# Reading a minibinder interface on 4-hydroxybenzoyl-CoA thioesterase

The starting design is an 82-residue minibinder that lays a strand and a helix against its target, 4-hydroxybenzoyl-CoA thioesterase from Alphaproteobacteria. All structures and binding outcomes here come from computation, not experiment.

Target sequence: MFSNSTSVAIQFGDCDPAGIVYYPNYFRMFDNATAALLSAAFGMNKRLWLEHYRIAGIPMVDTRAKFFIPSQFGDVIDIRSDVVELGRSSFSVRHQVLRGSDLAIEAHEKRVWAKHDSSGTIRSTPLPDDVRTRLTG

Starting binder sequence: MGKVTVEQKDEDGNVVAVIIVIENDDGSLTIEIKPGLDDLEDLFENVNLEVEFKGDSPFRKRIEKMLDDLLKFLKDQAKKFS

A model of the two together, with the target as the first chain:
């Protein structure tokens, strides 16, 4: 299955007053990491692949994260993202944050391949065959 | 160890979204967010959101701001189409 890595430099604004990353902000980082995973798999940026595939987006169905080791202002963290499952109209991603050899965070999310219907409502739609091929890696 | 469940309910009492925060025995934290997206448009239209808290009162007070911000993240996800 396809995988990608991104680096995030922890900014002051990512952190609580104690200087460690405020946990909800990690979900924004994972959202960005999933977009980067798809961009790497498709060979184009998010604006372009949304347009190319004529979809509204990839809304999150659920997510679960376990946080073992906090990161702090001044850290550079690497987020490894892996496609771990393909459904008919969905796909699942695992994110892992490592501090050296130690697992700091593990997150799992499920995303839906979604389009606007004729009324403007968001509906799931099957993964195109070439998307399925590219996410398989 | 602490556990807080936050449920958002519609006018009929149906659970439309769940957030669960667990402080595990080993000191790690687990956060689960389930937007309840059987139908994606339902997430936007619920005006009578009831919030139910279950769990340890000191833990809930420590994370009350975090729970509010996780609910905001949930709303932003529904609008971003990412």
């Amino acid at each position: 299955m396809f995988s990608n890595s991104t680096s995030v430099a922890i900014q002051f604004g990512d952190c609580d007053p104690a200087g460690i990353v405020y946990y909800p902000n990690y979900f924004r980082m994972f959202d960005n990491a999933t977009a980067a995973l798809l961009s790497a798999a498709f060979g184009m940026n998010k604006r372009l692949w949304l347009e190319h595939y004529r979809i509204a987006g990839i809304p999150m169905v659920d997510t679960r994260a376990k946080f073992f080791i906090p990161s702090q202002f001044g850290d550079v963290i690497d987020i490894r993202s892996d496609v771990v499952e393909l459904g008919r109209s969905s796909f699942s991603v695992r994110h892992q944050v490592l501090r050296g050899s130690d697992l700091a965070i593990e997150a799992h999310e499920k995303r839906v391949w979604a389009k606007h219907d004729s009324s403007g409502t968001i509906r799931s739609t099957p993964l195109p065959d070439d998307v399925r091929t590219r996410l398989t890696g | 160890m602490g556990k807080v469940t936050v449920e958002q309910k519609d006018e009929d009492g149906n659970v439309v979204a769940v957030i669960i925060v667990i402080e595990n025995d080993d000191g790690s934290l687990t956060i689960e967010i389930k937007p309840g997206l059987d139908d994606l448009e339902d997430l936007f239209e619920n005006v009578n959101l009831e919030v139910e808290f279950k769990g340890d009162s000191p833990f809930r007070k420590r994370i009350e701001k975090m729970l509010d911000d996780l609910l905001k993240f949930l709303k932003d996800q529904a609008k971003k189409f990412s």

The binder's third strand pairs with a target strand, with backbone hydrogen bonds running from binder Leu29, Ile31 and Ile33 to target Phe67, Ala65 and Thr63. Its second helix covers target Tyr22, Pro24 and Phe27. Every substitution is in the binder, and each step modifies the running best, initially this design.

## Step 1: L70F and F81T

Binder Leu70, in the second helix, rests on target Pro24 and Phe27. Binder Phe81, in the terminal loop, meets target Ala56, Gly57 and Ile122. Does predicted binding survive L70F and F81T intact?

Result: No, it weakens greatly, and no reliable pose emerges. A ring may crowd position 70, or threonine may cover too little nonpolar surface at 81.

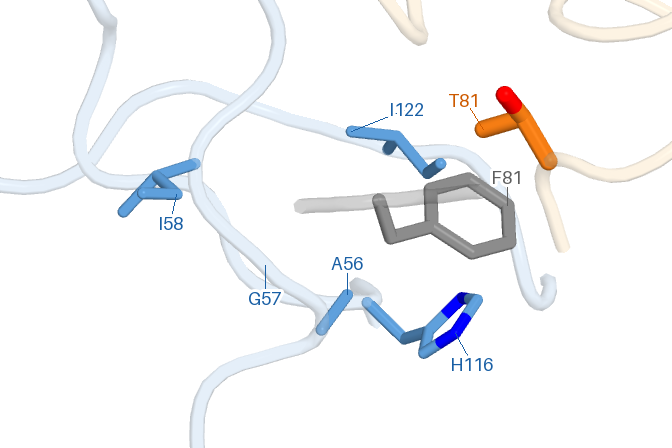
F81T laid onto the earlier pose, with the old side chain gray, the new one orange, and target residues including Ala56, Gly57 and Ile122 blue. These views use one predicted model apiece and draw its polar contacts as dashes; the text counts only contacts that most of the models share.

## Step 2: F73E

Binder Phe73, in the second helix, lies against target Phe27 and Met60. Should the F73E variant bind worse than the running best?

Result: Yes, it is predicted to bind worse. Glutamate trades both partners for target Arg28. Binder Pro35 gains target Asp62, while binder Gln77 meets target Asp31 and hydrogen-bonds to the backbone of target Phe27. These additions apparently cannot replace an aromatic ring on a hydrophobic patch.

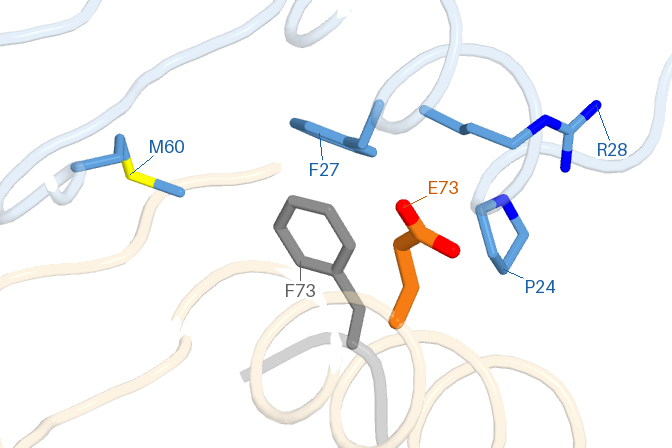
F73E with target Pro24, Phe27, Arg28 and Met60.

## Step 3: I31M and L70I

Binder Ile31, on the pairing strand, touches target Phe27 and Phe67, and binder Leu70 touches target Pro24 and Phe27. How does the variant with I31M and L70I stack up against the running best?

Result: Far behind in predicted binding, with no dependable placement. Both residues stay hydrophobic, so shape probably matters around target Phe27, though neither substitution is tested alone.

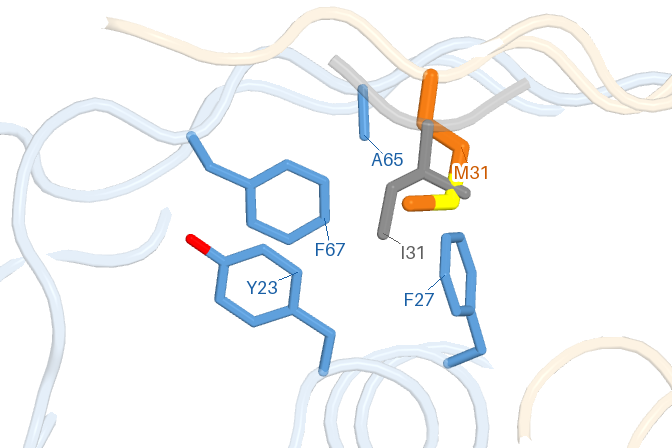
I31M with target Tyr23, Phe27, Ala65 and Phe67.

## Step 4: E32D and K65A

Binder Glu32, on the pairing strand, lies along target Arg64. Binder Lys65, in the second helix, hydrogen-bonds through its backbone to target Tyr22. Does binding hold up under E32D and K65A?

Result: No, it is predicted to weaken, and the pose is uncertain. Aspartate keeps the charge but may be too short to lie along the arginine; losing the lysine could also contribute.

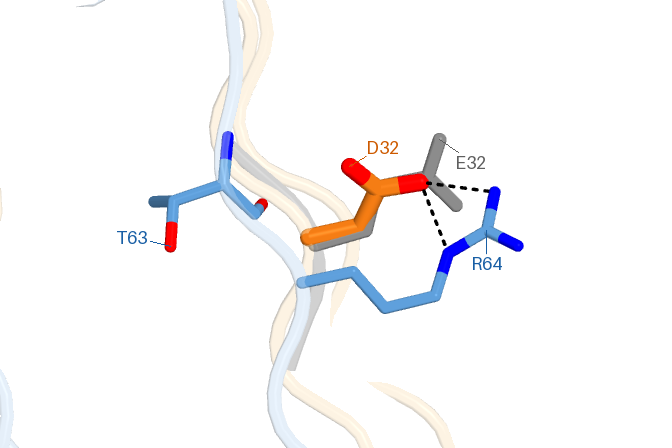
E32D with target Thr63 and Arg64.

## Step 5: I33Y

Binder Ile33 contacts target Phe27 and Thr63, pairing with the latter's backbone. Should I33Y be expected to weaken binding?

Result: Yes, modelled binding is worse. Tyrosine keeps the backbone bond but loses the packing. Binder Asp69 leaves target Pro24, binder Phe73 leaves target Met60, and target Asp31 loses its salt bridge to binder Lys80 while gaining binder Gln77. The bulky ring plausibly displaces the neighboring helix.

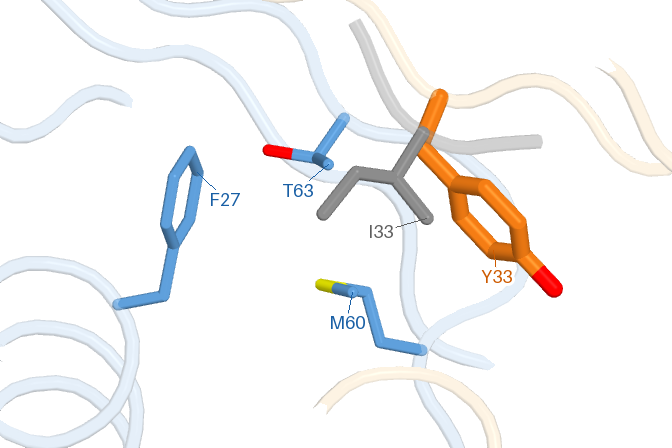
I33Y with target Phe27, Met60 and Thr63.

## Step 6: K65L

Binder Lys65 reaches target Tyr22 through a backbone hydrogen bond. Where does K65L stand against the running best?

Result: Behind it in predicted binding, without a trustworthy pose. Leucine offers the same backbone, so the contact does not explain the loss.

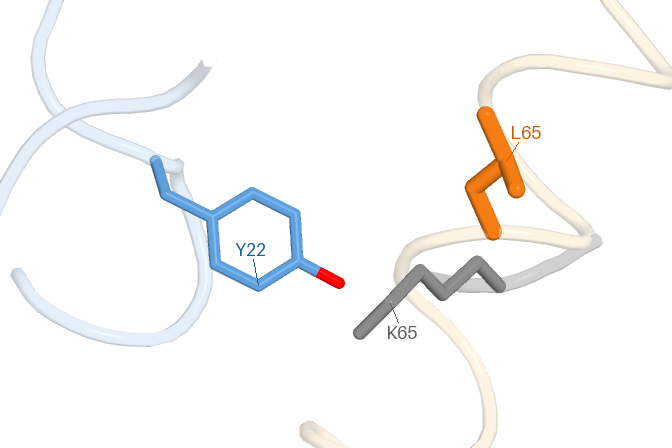
K65L with target Tyr22.

## Step 7: L29V, D69F and S82D

Binder Leu29 touches target Tyr23 and pairs with target Phe67. Binder Asp69, in the second helix, hydrogen-bonds to target Tyr22 and rests against it and Pro24. The binder's last residue, Ser82, has no lasting partner. Does binding survive L29V, D69F and S82D intact?

Result: No, predicted binding falls sharply, and the binder cannot be placed reliably. Phenylalanine cannot make aspartate's hydrogen bond and valine has less reach than leucine, but any of the three could be responsible.

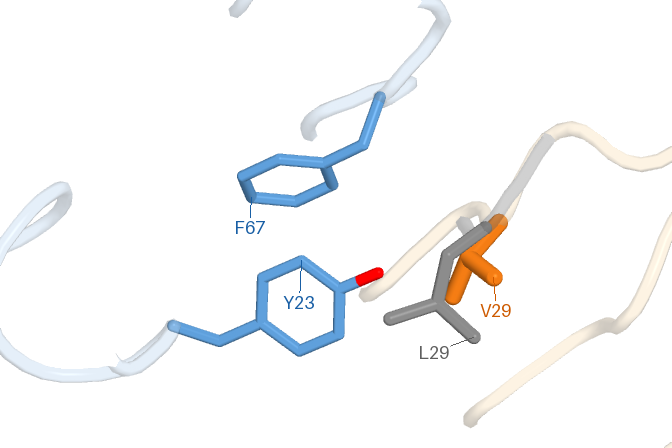
L29V with target Tyr23 and Phe67.

## Step 8: L40I

Binder Leu40, in the first helix, only grazes target Ile122 and Arg123. Should the L40I variant bind worse than the running best?

Result: No, it is predicted to bind about the same. Isoleucine settles against target Pro59, suggesting that either shape fits here. The substitution is not carried forward.

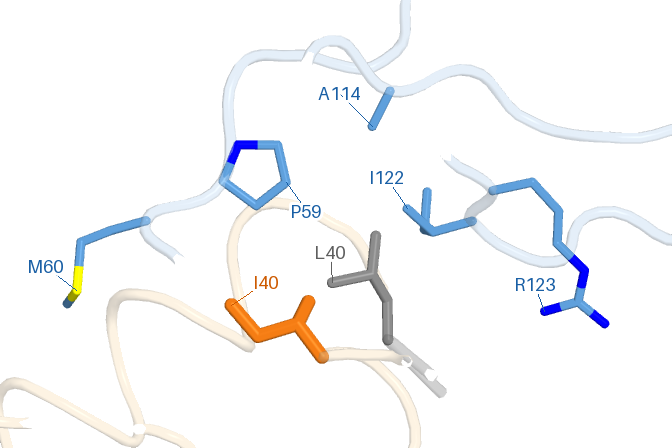
L40I with target Pro59, Ile122 and Arg123.

## Step 9: I31V, E41G and F73V

Binder Ile31 contacts target Phe27 and Phe67, and binder Phe73 contacts target Phe27 and Met60. Binder Glu41, in the first helix, touches target Thr121 and forms a salt bridge with target Arg123. How does the variant with I31V, E41G and F73V compare with the running best?

Result: It trails in computed binding, with an unsettled pose. All three side chains shrink, which likely thins the packing, and glycine cannot form the salt bridge.

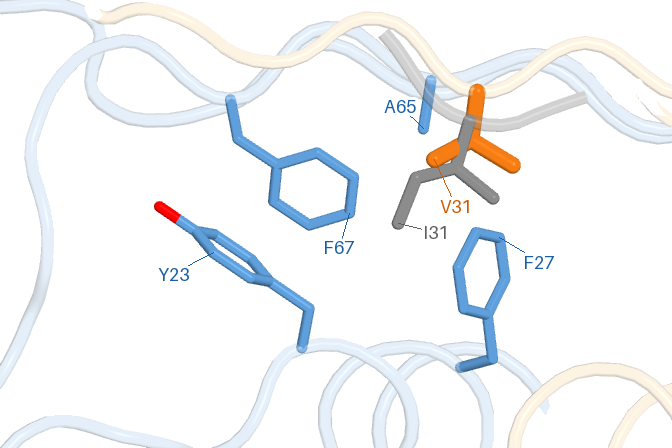
I31V with target Tyr23, Phe27, Ala65 and Phe67.

## Step 10: T30E and I33S

On the pairing strand, binder Thr30 meets target Arg64, and binder Ile33 meets target Phe27 and Thr63. Does binding withstand T30E and I33S?

Result: No, it is predicted to be far weaker, and no convincing pose forms. Together with I33Y, this suggests that position 33 needs a medium-sized nonpolar side chain, although T30E may share the blame.

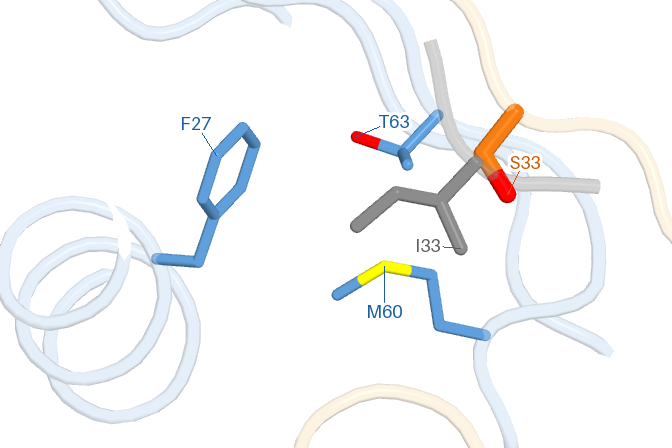
I33S with target Phe27, Met60 and Thr63.

## Step 11: F73Y and Q77M

Binder Phe73 covers target Phe27 and Met60. One helical turn along, binder Gln77 brushes target Asp31 and Met60. Should F73Y with Q77M bind worse than the running best?

Result: No, it is predicted to bind better and becomes the running best. Tyrosine stays on target Phe27 and hydrogen-bonds to target Asp31, which loses its salt bridge to binder Lys80. Methionine nestles against target Met60. The pair seems to preserve hydrophobic cover while adding a polar contact, though neither can be credited alone.

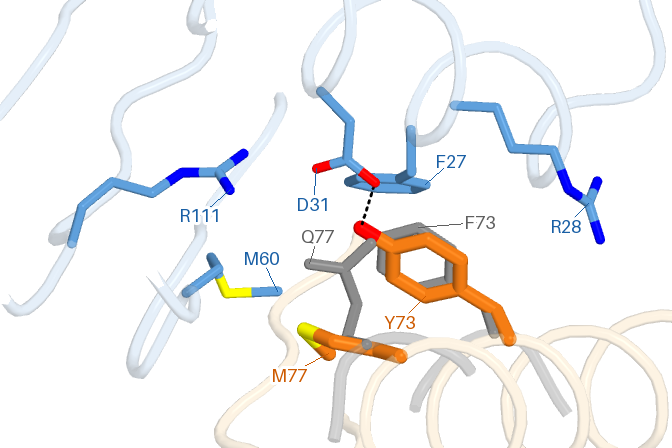
F73Y and Q77M with target Phe27, Arg28, Asp31 and Met60.

## Step 12: P35V, F81L and S82Q

Binder Pro35, on the pairing strand, touches target Met60 and Val61. Binder Phe81 now contacts target Ala56, Gly57, Pro59 and Ile122, while binder Ser82 has no regular partner. How does the variant with P35V, F81L and S82Q stack up?

Result: Far ahead in predicted binding, so all three are carried forward. Valine packs against target Val61 and forms a backbone hydrogen bond with it. Leucine keeps the old contacts at 81 and adds a backbone hydrogen bond to target His116, which glutamine only skims. Binder Leu37 gains target Ile122, Arg123 and Ser124, and binder Glu32 no longer sits close to the like-charged target Asp62.

Valine has the backbone NH that proline lacks, so longer strand pairing is a plausible contributor, but no variant isolates it.

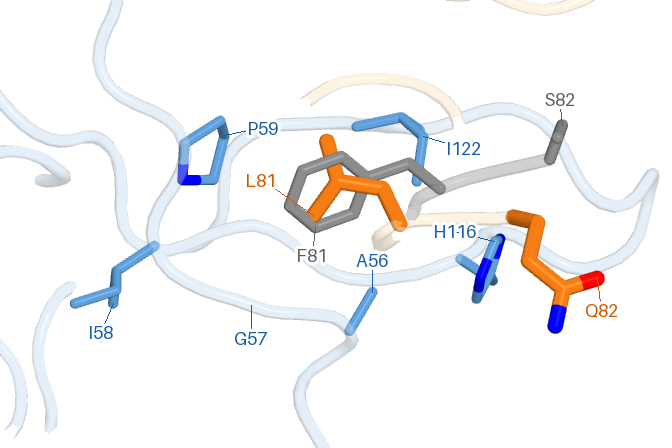
F81L and S82Q with target Ala56, Gly57, Pro59, His116 and Ile122.

## Step 13: N24Y, L40V and L70F

Binder Asn24, in the second strand, lightly contacts target Lys66. Binder Leu40 now rests on target Pro59, and binder Leu70 on target Pro24 and Phe27. Does binding survive N24Y, L40V and L70F intact?

Result: No, modelled binding drops steeply, leaving no reliable pose. Every variant replacing binder Leu70 fares much worse, which suggests a snug fit, although each carries other substitutions.

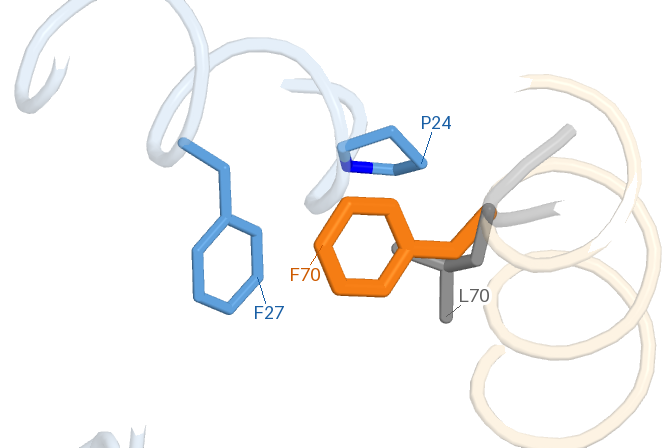
L70F with target Pro24 and Phe27.

## Step 14: M1G

Binder Met1, in the opening loop, makes no consistent contact with the target. Should M1G bind worse than the running best?

Result: No, it is predicted to bind better and becomes the running best. Glycine has no steady partner either. Elsewhere, binder Leu81 pairs with the backbone of target Ile58, giving up target Gly57 and the bond to target His116. The backbone of binder Gln82 hydrogen-bonds to target Arg111, and binder Ile33 loses target Phe27. The contacts do not explain how this distant substitution helps.

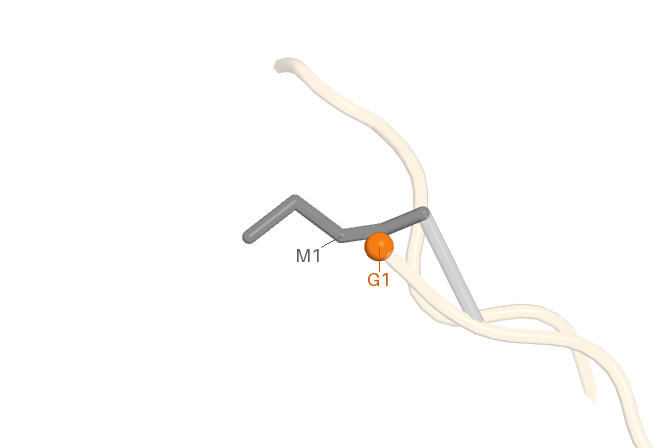
M1G, with no target residue near enough to be drawn.

## Step 15: V4A, S28T and I63A

Binder Ser28, on the pairing strand, touches target Lys66 and Phe68. Binder Val4, in the first strand, and Ile63, in the second helix, have no stable target contacts. Where does the variant with V4A, S28T and I63A stand?

Result: Far behind in predicted binding. Threonine keeps serine's partners, and neither alanine engages the target. Binder Leu29 adds packing against target Phe67, and binder Glu32 a salt bridge with target Arg64. However, binder Leu37 loses target Val112, binder Asp69 loses target Pro24, and binder Leu81 loses its bond to target Ile58. The alanines may loosen the binder's own core, but the contacts leave the cause open.

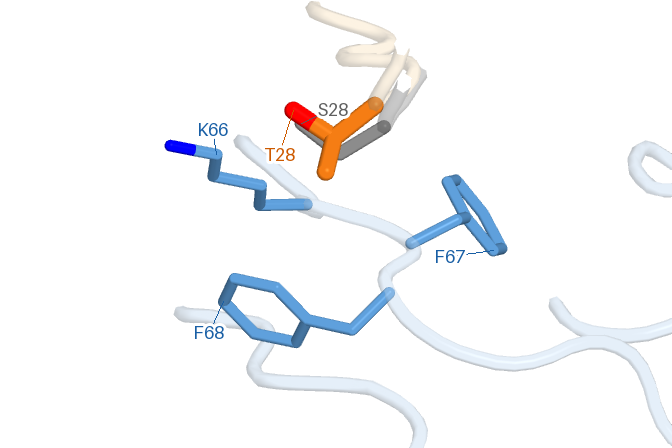
S28T with target Lys66, Phe67 and Phe68.

## Step 16: T30V, E41D and Q82S

Binder Thr30 now just grazes target Arg64, Ala65 and Lys66. Binder Glu41 touches target Ile122, and the backbone of binder Gln82 bonds to target Arg111. Does binding come through T30V, E41D and Q82S intact?

Result: Yes, it is predicted to stay about level, and the running best is unchanged. Valine meets target Arg64, while aspartate and serine keep their predecessors' contacts. Binder Leu29 gains packing against target Phe67 and binder Glu32 a salt bridge with target Arg64, but binder Ser28 loses target Lys66. These modest substitutions probably pass because the old contacts depend little on the exact side chain.

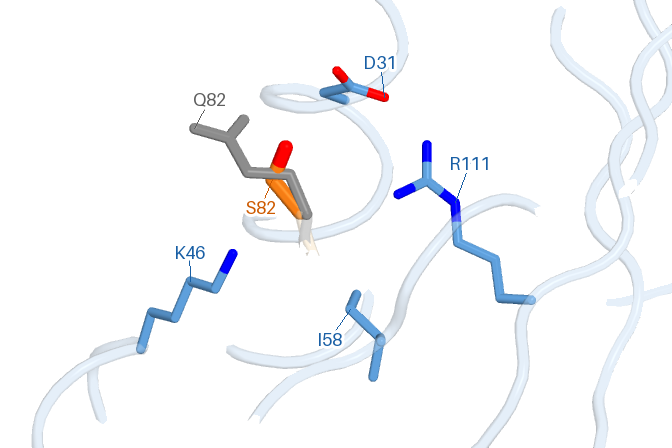
Q82S with target Asp31, Lys46, Ile58 and Arg111.

## The overall best design

The best design comes from step 14 and carries M1G, P35V, F73Y, Q77M, F81L and S82Q. It is predicted to bind far better than the start, with a confidently modelled interface.

Final binder sequence: GGKVTVEQKDEDGNVVAVIIVIENDDGSLTIEIKVGLDDLEDLFENVNLEVEFKGDSPFRKRIEKMLDDLLKYLKDMAKKLQ

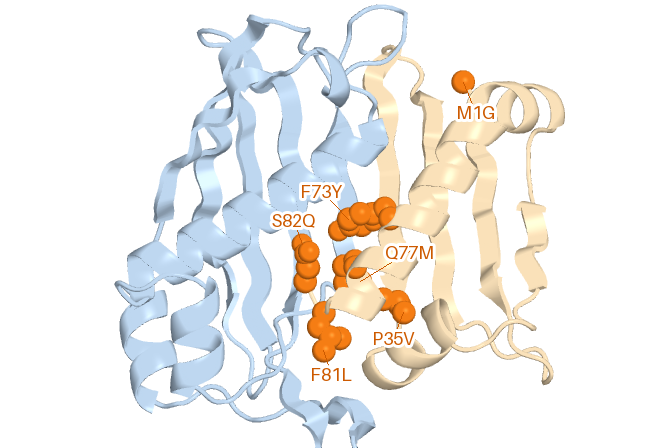
The final complex, with the target pale blue, the binder pale orange, and side chains that differ from the start as orange spheres.

## What this target wants

The predictions favor a binder strand whose positions 29, 31, 33 and 35 pair with target Phe67, Ala65, Thr63 and Val61. Aliphatic side chains suit it: leucine at 29, isoleucine at 31 and 33, and valine rather than proline at 35.

On the binder's second helix, they favor keeping Met66 and Asp69 against target Tyr22, and Leu70 against target Pro24 and Phe27. Binder position 73 appears to need an aromatic ring, and does best as a tyrosine reaching target Asp31, alongside binder Met77 over target Met60. Binder leucines at 37, 40 and 81 cover the surface around target Pro59 and Ile122.

Binder positions 30, 41 and 82 accept modest changes, and 40 accepts isoleucine. The predictions argue directly against F73E, I33Y and K65L. With less certainty, because the substitutions come in groups, they also discourage replacing binder Ile31, Asp69 or Leu70, or trimming binder Val4 and Ile63.